The target is a 4'-phosphopantetheinyl transferase superfamily protein from Cyanobacteriota, or possibly one domain of it.

Target sequence: MLQFESKIAVKGIGIDITSIERISRLIERYDRQTLALLFAEKEINFCQLTSNPQQAYALCFAAKEAVAKALGTGLAEMDWNEIEVQIMPEKLTINLSGQATTQAEKRGIKNWLVTWFSWDNHVLVHVVAI

Starting nanobody, numbered sequentially along the chain: QVQLVESGGRLVQTGGSLRLSCAASGDTSSIHTNGWFRQAPGKEREFVAAIYSIVEETYYADSVAGRFTISRDNAKNTVALQMNSLKPEDTAIYYCAASRGMRNVYSMDYWGQGTQVTVSS

A model of the two together, with the target as the first chain:
Amino acid sequence: MLQFESKIAVKGIGIDITSIERISRLIERYDRQTLALLFAEKEINFCQLTSNPQQAYALCFAAKEAVAKALGTGLAEMDWNEIEVQIMPEKLTINLSGQATTQAEKRGIKNWLVTWFSWDNHVLVHVVAI
Amino acid sequence: QVQLVESGGRLVQTGGSLRLSCAASGDTSSIHTNGWFRQAPGKEREFVAAIYSIVEETYYADSVAGRFTISRDNAKNTVALQMNSLKPEDTAIYYCAASRGMRNVYSMDYWGQGTQVTVSS
């Protein structure tokens, strides 16, 4: 007997391509206190410890943009650090707080599937809200 | 303490253009979110445009996208709204707003008193 999961409903899709150089200039220009307006503290801590901080920050930035697109609101309807990206060896995890959580709950979003690529001076993040 | 003063509102014909300016004074060092809102007679105040200076990104209401442009002049501490292809539906009091940090546009800390824009047919 074959039994499959009940249907999984896609609640939103978002994609973003971010220039690593653009993010490199941003993180060079501003101090940590100012960067905390964009990035959660855990994101800053992780990015500062990786072998390629510029790429890690760009990945977090692109993921925030992609999630906001999937929510249908853009980042204007939430504080920017309410979307926290957790970078793990084989996946990215999205943690929401504040208004970002409220927006996801309104759409019945329970989880995020994240795919990403990097090449040369760019990262691409694609998210599916389920 | 931040004070915002709008200027440039006036009567224009349909299809015309107008540039609004918002001068900020006081302790503006941590103002990183700026926006424009409008309120037409008998309607609630609505979002028009926002600019986030740290990331240099702009956001627009669907009703004005492609016609309006928000910009910021950090040296003059002013924010502008360039309004092109004006329609009678754009008639409203326009308010500039500002917030410290990288904030939700619906949580603005400071507001100007408004400038009247009237678009005639």

Every structure and binding outcome described here comes from prediction, and none has been measured.

The first trial, N104S in CDR3, is predicted to improve binding. Both residues lie against E77 and M78 in a target loop and hydrogen-bond to D79 through their backbone. Serine gives up the asparagine's hydrogen bond to the E77 backbone but gains a backbone-to-backbone bond with M78, while the binder's R103 settles against D79. The smaller side chain may let the two loops pair more closely. This variant becomes the incumbent, the design on which subsequent trials are built and against which they are judged.

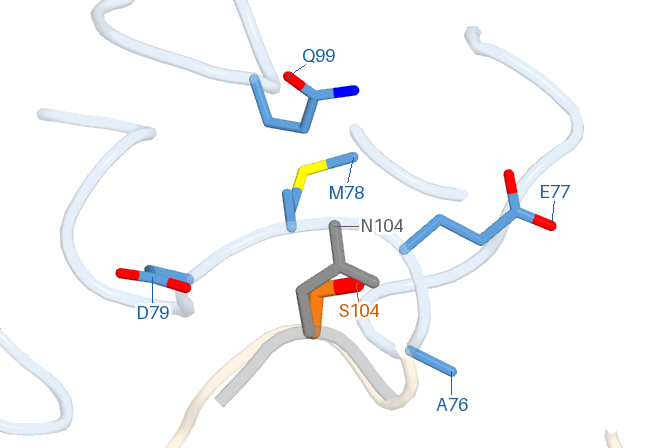
N104S is shown beside target residues A76 to D79 and Q99, with the old side chain in gray, the new one in orange and the target's residues in blue. Throughout, dashed lines are the polar contacts of just the one model drawn; a bond that most other predictions lack is treated as absent in the text.

Y52F, in CDR2, is strongly disfavored by the calculation. The tyrosine rests against the target's W80, and phenylalanine keeps that contact while adding one with A76. The contacts therefore do not explain the result, although the only chemical difference is the missing hydroxyl.

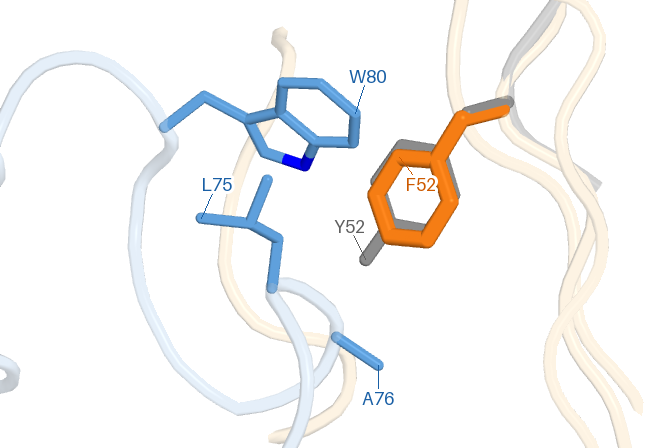
Y52F is shown with target residues L75, A76 and W80.

Y52D also underperforms in silico by a wide margin, and the model can no longer place the nanobody reliably. Aspartate replaces the ring that met the target's W80 with a short, charged group, plausibly a poor partner for a large, mostly nonpolar indole.

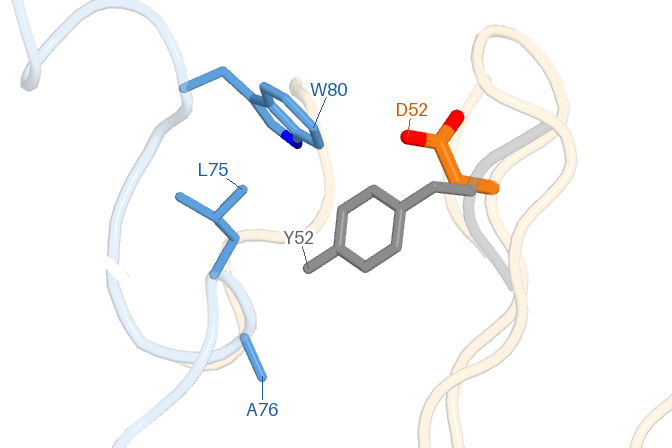
Y52D appears alongside the target's L75, A76 and W80.

With M102L in CDR3, the nanobody is less likely to bind, by the model. Leucine preserves the methionine's contacts with the target's L37, L38 and W80, including the backbone-to-backbone hydrogen bond to W80. The changes lie in the binder's CDR2, where I54 loses touch with L38 and E57 meets W80. A branched side chain may fit this hydrophobic patch less easily than flexible methionine, displacing its neighbors.

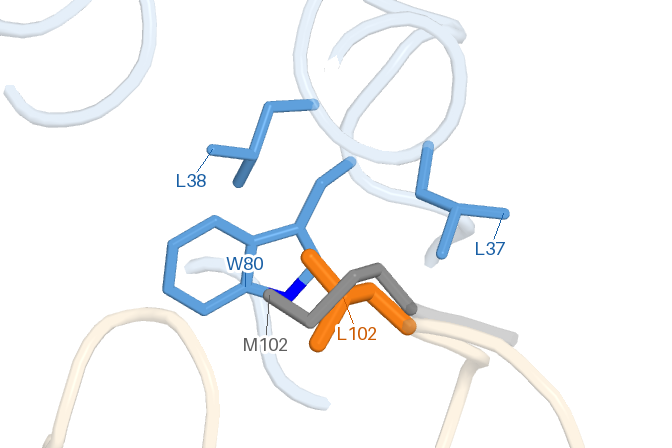
M102L is drawn with target residues L37, L38 and W80.

The pair V55L/S104N is predicted to impair binding severely. In the incumbent, V55 of CDR2 sits against the target's L38, F61 and W80 and hydrogen-bonds to R22 through its backbone. The variant yields no dependable complex for comparison. Asparagine at 104 was compatible with a defined interface in the starting design, which casts suspicion on the leucine, but this trial cannot separate the two.

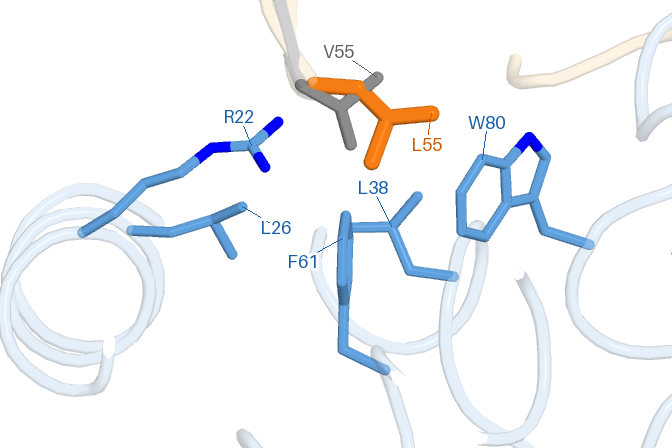
V55L is shown among the target's R22, L26, L38, F61 and W80.

H32Y/V55Y outperforms the incumbent in silico. In CDR1, H32 only grazes the target's T34 and L37, whereas tyrosine makes a firm contact with L37. At position 55, tyrosine gives up L38 but keeps F61 and W80, extends to the helical residues R22, I23 and L26, and hydrogen-bonds to R22. Meanwhile the binder's E57 loses its salt bridge with R22 and comes against W80, which the binder's Y59 leaves. The larger rings probably cover the hydrophobic helical surface better, though the gain cannot be assigned to either alone. Both substitutions are carried forward.

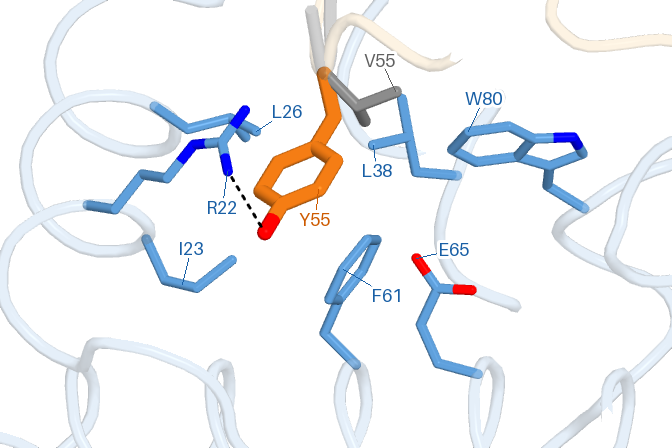
V55Y is shown with target residues R22, I23, L26, L38, F61, E65 and W80.

Repeated on this new incumbent, Y52F is predicted to diminish binding sharply. The tyrosine now touches the target's A76 as well as W80, and with phenylalanine the binding mode becomes uncertain. The same result in two backgrounds suggests that the hydroxyl matters, even though no hydrogen bond is identified for it.

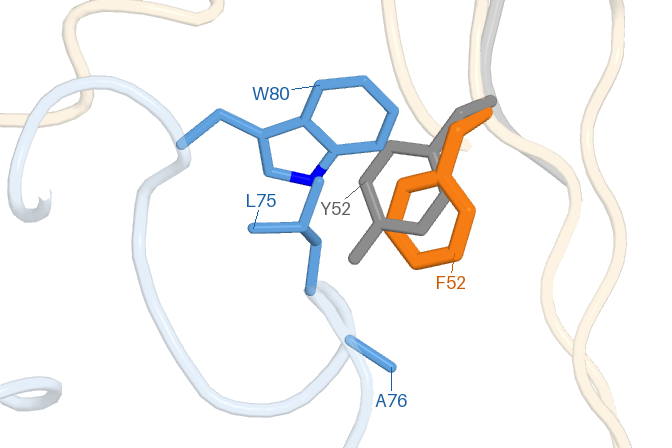
The Y52F variant is laid onto the earlier design's pose, beside the target's L75, A76 and W80.

E57R, a charge reversal in CDR2, is predicted to boost binding. The glutamate, no longer paired with the target's R22, sits close to the like-charged E65. Arginine turns that encounter into a salt bridge and retains the contact with W80. It also brings a positive charge near R22, but pairing with E65 appears to outweigh this cost. R57 joins the incumbent.

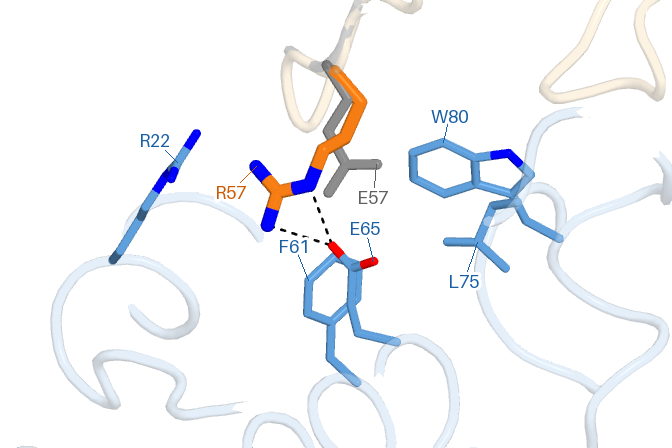
E57R is drawn with target residues R22, F61, E65, L75 and W80.

Y52K makes the nanobody much less likely to bind, by the model. Lysine exchanges the ring's contacts with the target's A76 and W80 for hydrogen bonds to the backbone of L75 and M78. The binder's Y59 loses both its contact with G74 and its hydrogen bond to the L75 backbone, and its M102 leaves L37. Despite new contacts from the binder's Y32, I54 and Y55, polar bonds at 52 seem a poor replacement for the tyrosine's packing.

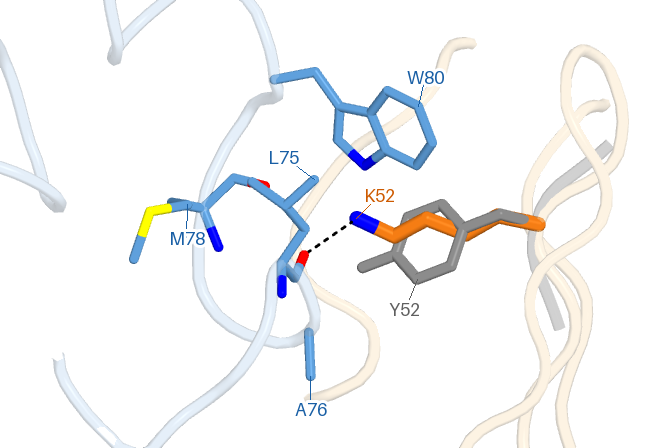
Y52K appears with the target's L75, A76, M78 and W80.

Y52D, tried in the current background, is heavily disfavored by the calculation and again leaves the complex poorly defined. The substitutions accepted since its earlier trial evidently cannot compensate for removing the tyrosine from the target's A76 and W80.

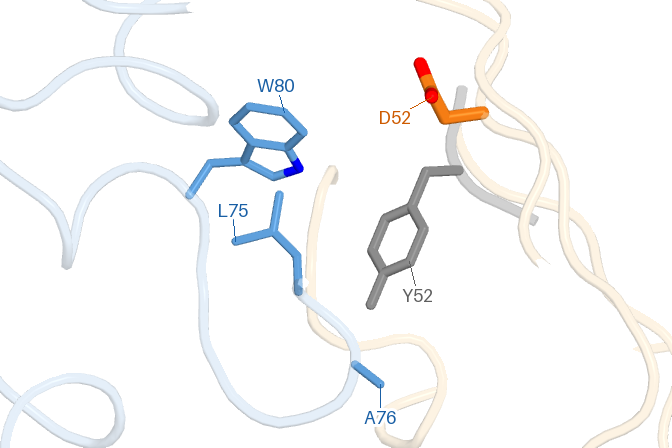
Y52D is drawn beside target residues L75, A76 and W80.

R57K/V105N is predicted to impair binding substantially. Lysine keeps the salt bridge to the target's E65 and avoids R22, but loses the contact with W80. In CDR3, asparagine still touches the target's A76 but lacks the valine's backbone-to-backbone hydrogen bond with it. The binder's Y52 and Y59 also lose A76, and Y59 loses its bond to the L75 backbone. Either substitution could be responsible, but preserving the salt bridge is not enough in this variant.

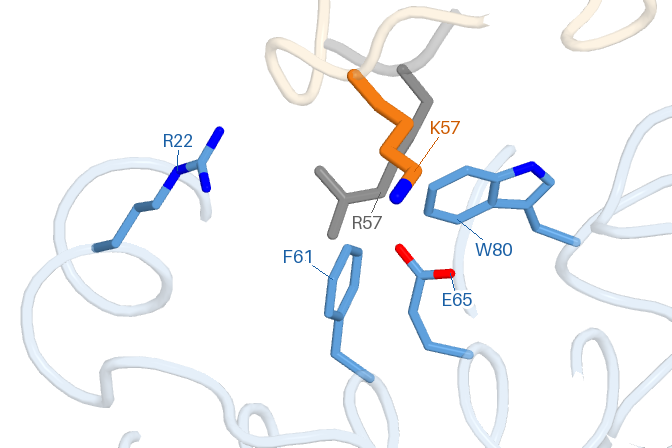
R57K is shown with the target's R22, F61, E65 and W80.

Y52K/R57Y underperforms markedly in silico. As before, K52 bonds to the backbone of the target's L75 and M78 and abandons A76 and W80. Y57 stays against W80 and meets E65 through packing and a hydrogen bond in place of the salt bridge. Nearby, the binder's I54 trades L26 for L37, its Y55 loses I23 and its Y59 loses G74. Because Y52K alone carries a large penalty, little can be concluded about tyrosine at 57.

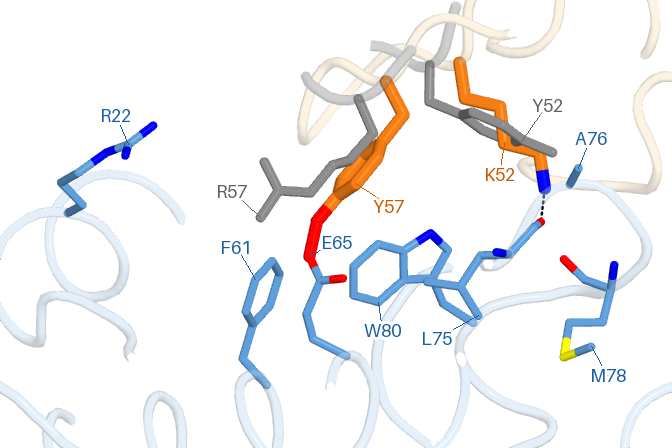
R57Y and Y52K are shown with target residues R22, F61, E65, L75, A76, M78 and W80.

The reversion S104N leaves predicted binding essentially unchanged. In the incumbent, serine now also hydrogen-bonds to the target's Q99. Asparagine exchanges this for a bond to the E77 backbone, and the binder's R103 no longer lies against D79. Both residues make the backbone bonds to M78 and D79 here, which may explain why serine's earlier advantage has disappeared. The incumbent keeps S104.

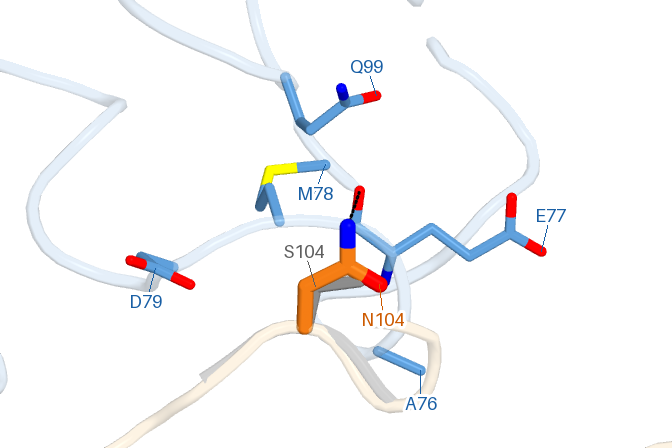
S104N is drawn with the target's A76 to D79 and Q99.

Y55F/S104T is strongly disfavored by the calculation, with no reliable arrangement of the two chains. Phenylalanine removes the hydroxyl from a residue that hydrogen-bonds to the target's R22, and threonine adds a branch where the binder runs close to E77, M78 and D79. Both are plausible liabilities, and their effects cannot be disentangled.

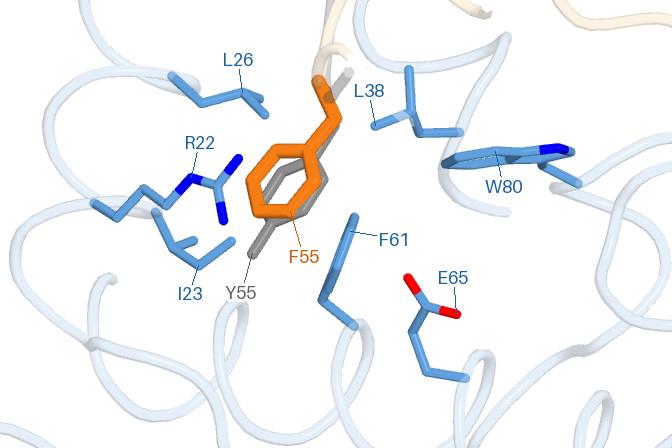
Y55F appears among target residues R22, I23, L26, L38, F61, E65 and W80.

Y55E is predicted to diminish binding. Glutamate forms a salt bridge with the target's R22 and still touches L26 and F61, which the binder's R57 now also reaches. However, the tyrosine's packing against R22 and I23 is gone. The ion pair apparently does not repay the cost of placing a carboxylate among hydrophobic side chains.

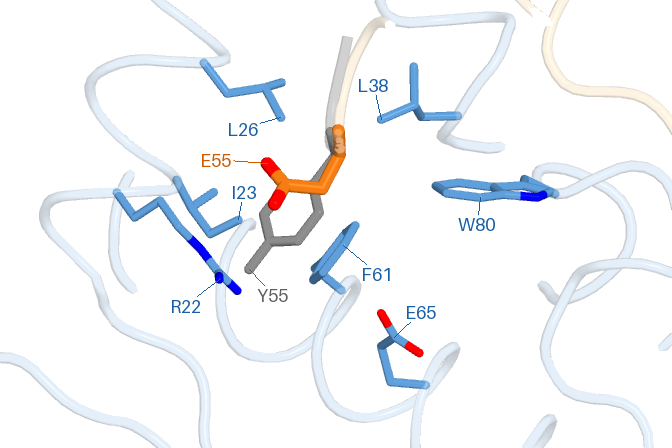
Y55E is shown with the target's R22, I23, L26, L38, F61, E65 and W80.

With Y32L, the model finds binding far less likely. Leucine contacts the target's Y30 and L38 instead of L37, and CDR2 shifts as well. The binder's I54 reaches F61, while its Y55 loses L26 and the hydrogen bond to R22, turning toward T18 and the backbone of S19. Tyrosine at 32 may thus help to position the neighboring loop in a way that leucine does not.

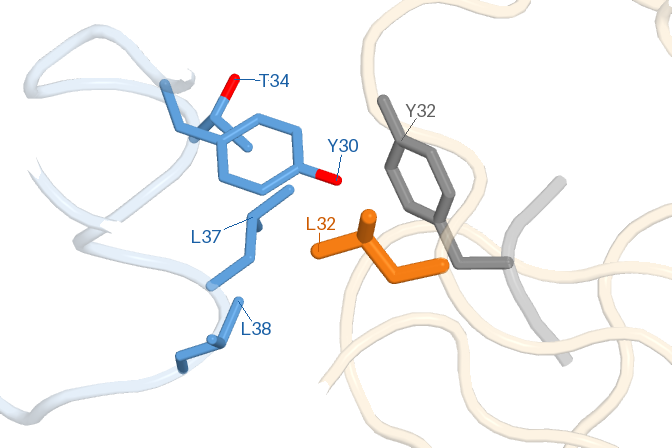
Y32L is drawn with target residues Y30, T34, L37 and L38.

R57D is predicted to impair binding greatly. Aspartate replaces the salt bridge to the target's E65 with a like-charge encounter and does not touch W80. The binder's Y59 also loses its hold on L75, although its Y55 gains W80 and its E56 gains a backbone hydrogen bond to R22. Glutamate at 57 had the same charge mismatch but could reach W80, so aspartate probably suffers from both its charge and its short length.

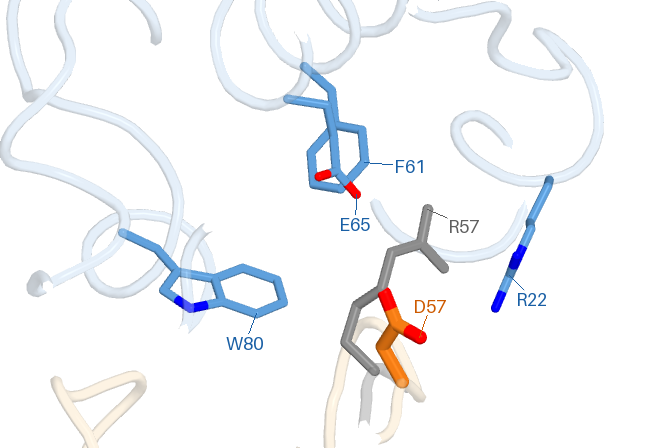
R57D appears beside the target's R22, F61, E65 and W80.

Y32K/S104V underperforms badly in silico. Lysine maintains contact with the target's L37, but valine loses all of the serine's interactions with E77, M78, D79 and Q99, instead touching A76 and pairing with its backbone. CDR3 appears to slip along the target loop: the binder's V105 meets E77, its R103 gains M78 and a salt bridge to E82, and its M102 loses the backbone bond to W80. The binder's Y52 also leaves A76. This slippage is a plausible cause, though the lysine may contribute.

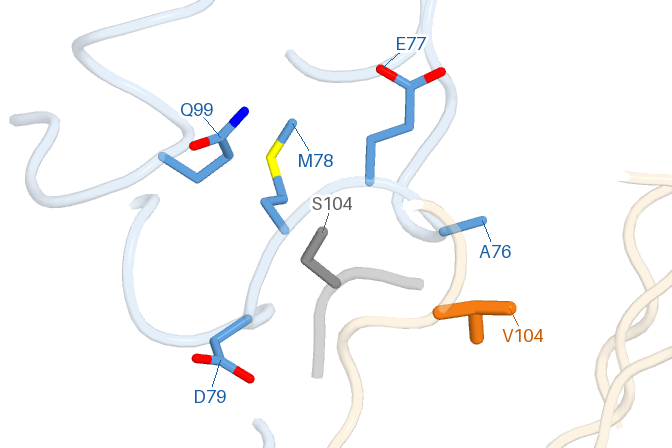
S104V is shown with target residues A76 to D79 and Q99.

The best design overall carries H32Y/V55Y/E57R/N104S. It has a confidently modelled interface and is predicted to bind far better than the starting nanobody.

Final sequence: QVQLVESGGRLVQTGGSLRLSCAASGDTSSIYTNGWFRQAPGKEREFVAAIYSIYERTYYADSVAGRFTISRDNAKNTVALQMNSLKPEDTAIYYCAASRGMRSVYSMDYWGQGTQVTVSS

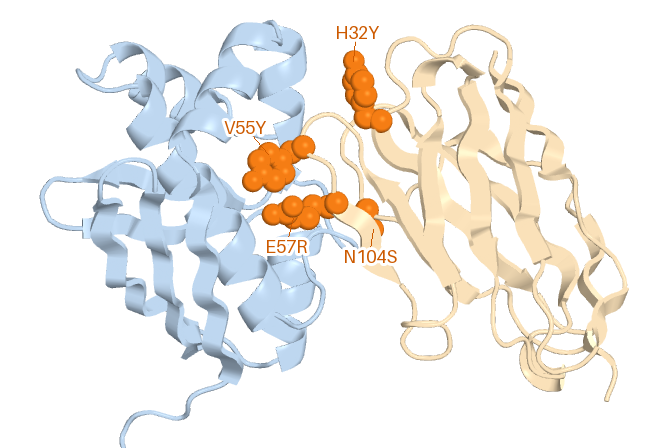
The whole final complex is shown with the target in pale blue, the binder in pale orange and the side chains that differ from the start as orange spheres.

The predictions favor a binder that covers the target's W80 and the adjacent hydrophobic helices with large side chains. Tyrosine at binder position 52, against A76 and W80, is the clearest preference, since phenylalanine, aspartate and lysine all incur large penalties. Tyrosine is also favored at 55, where it combines packing against I23, L26 and F61 with a hydrogen bond to R22, and at 32, against L37. Methionine is preferred to leucine at 102. At 57, the calculation favors arginine, which pairs with E65 while reaching W80. The binder's I54 and Y59, never varied, extend the interface over the helices and the G74 to A76 segment respectively.

Along the target loop from A76 to W80, the predictions favor close backbone pairing with the binder's M102, residue 104 and V105, accompanied by a salt bridge from its R103 to D79. A small polar residue suits 104, with serine and asparagine about equal in the final background. The branched threonine and valine fare poorly there, although each was tested only alongside another substitution. The changes to avoid, on this computed evidence, are replacing Y52, exchanging Y32 for leucine, placing an acidic residue next to the target's E65, and trading aromatic packing for an extra hydrogen bond or salt bridge.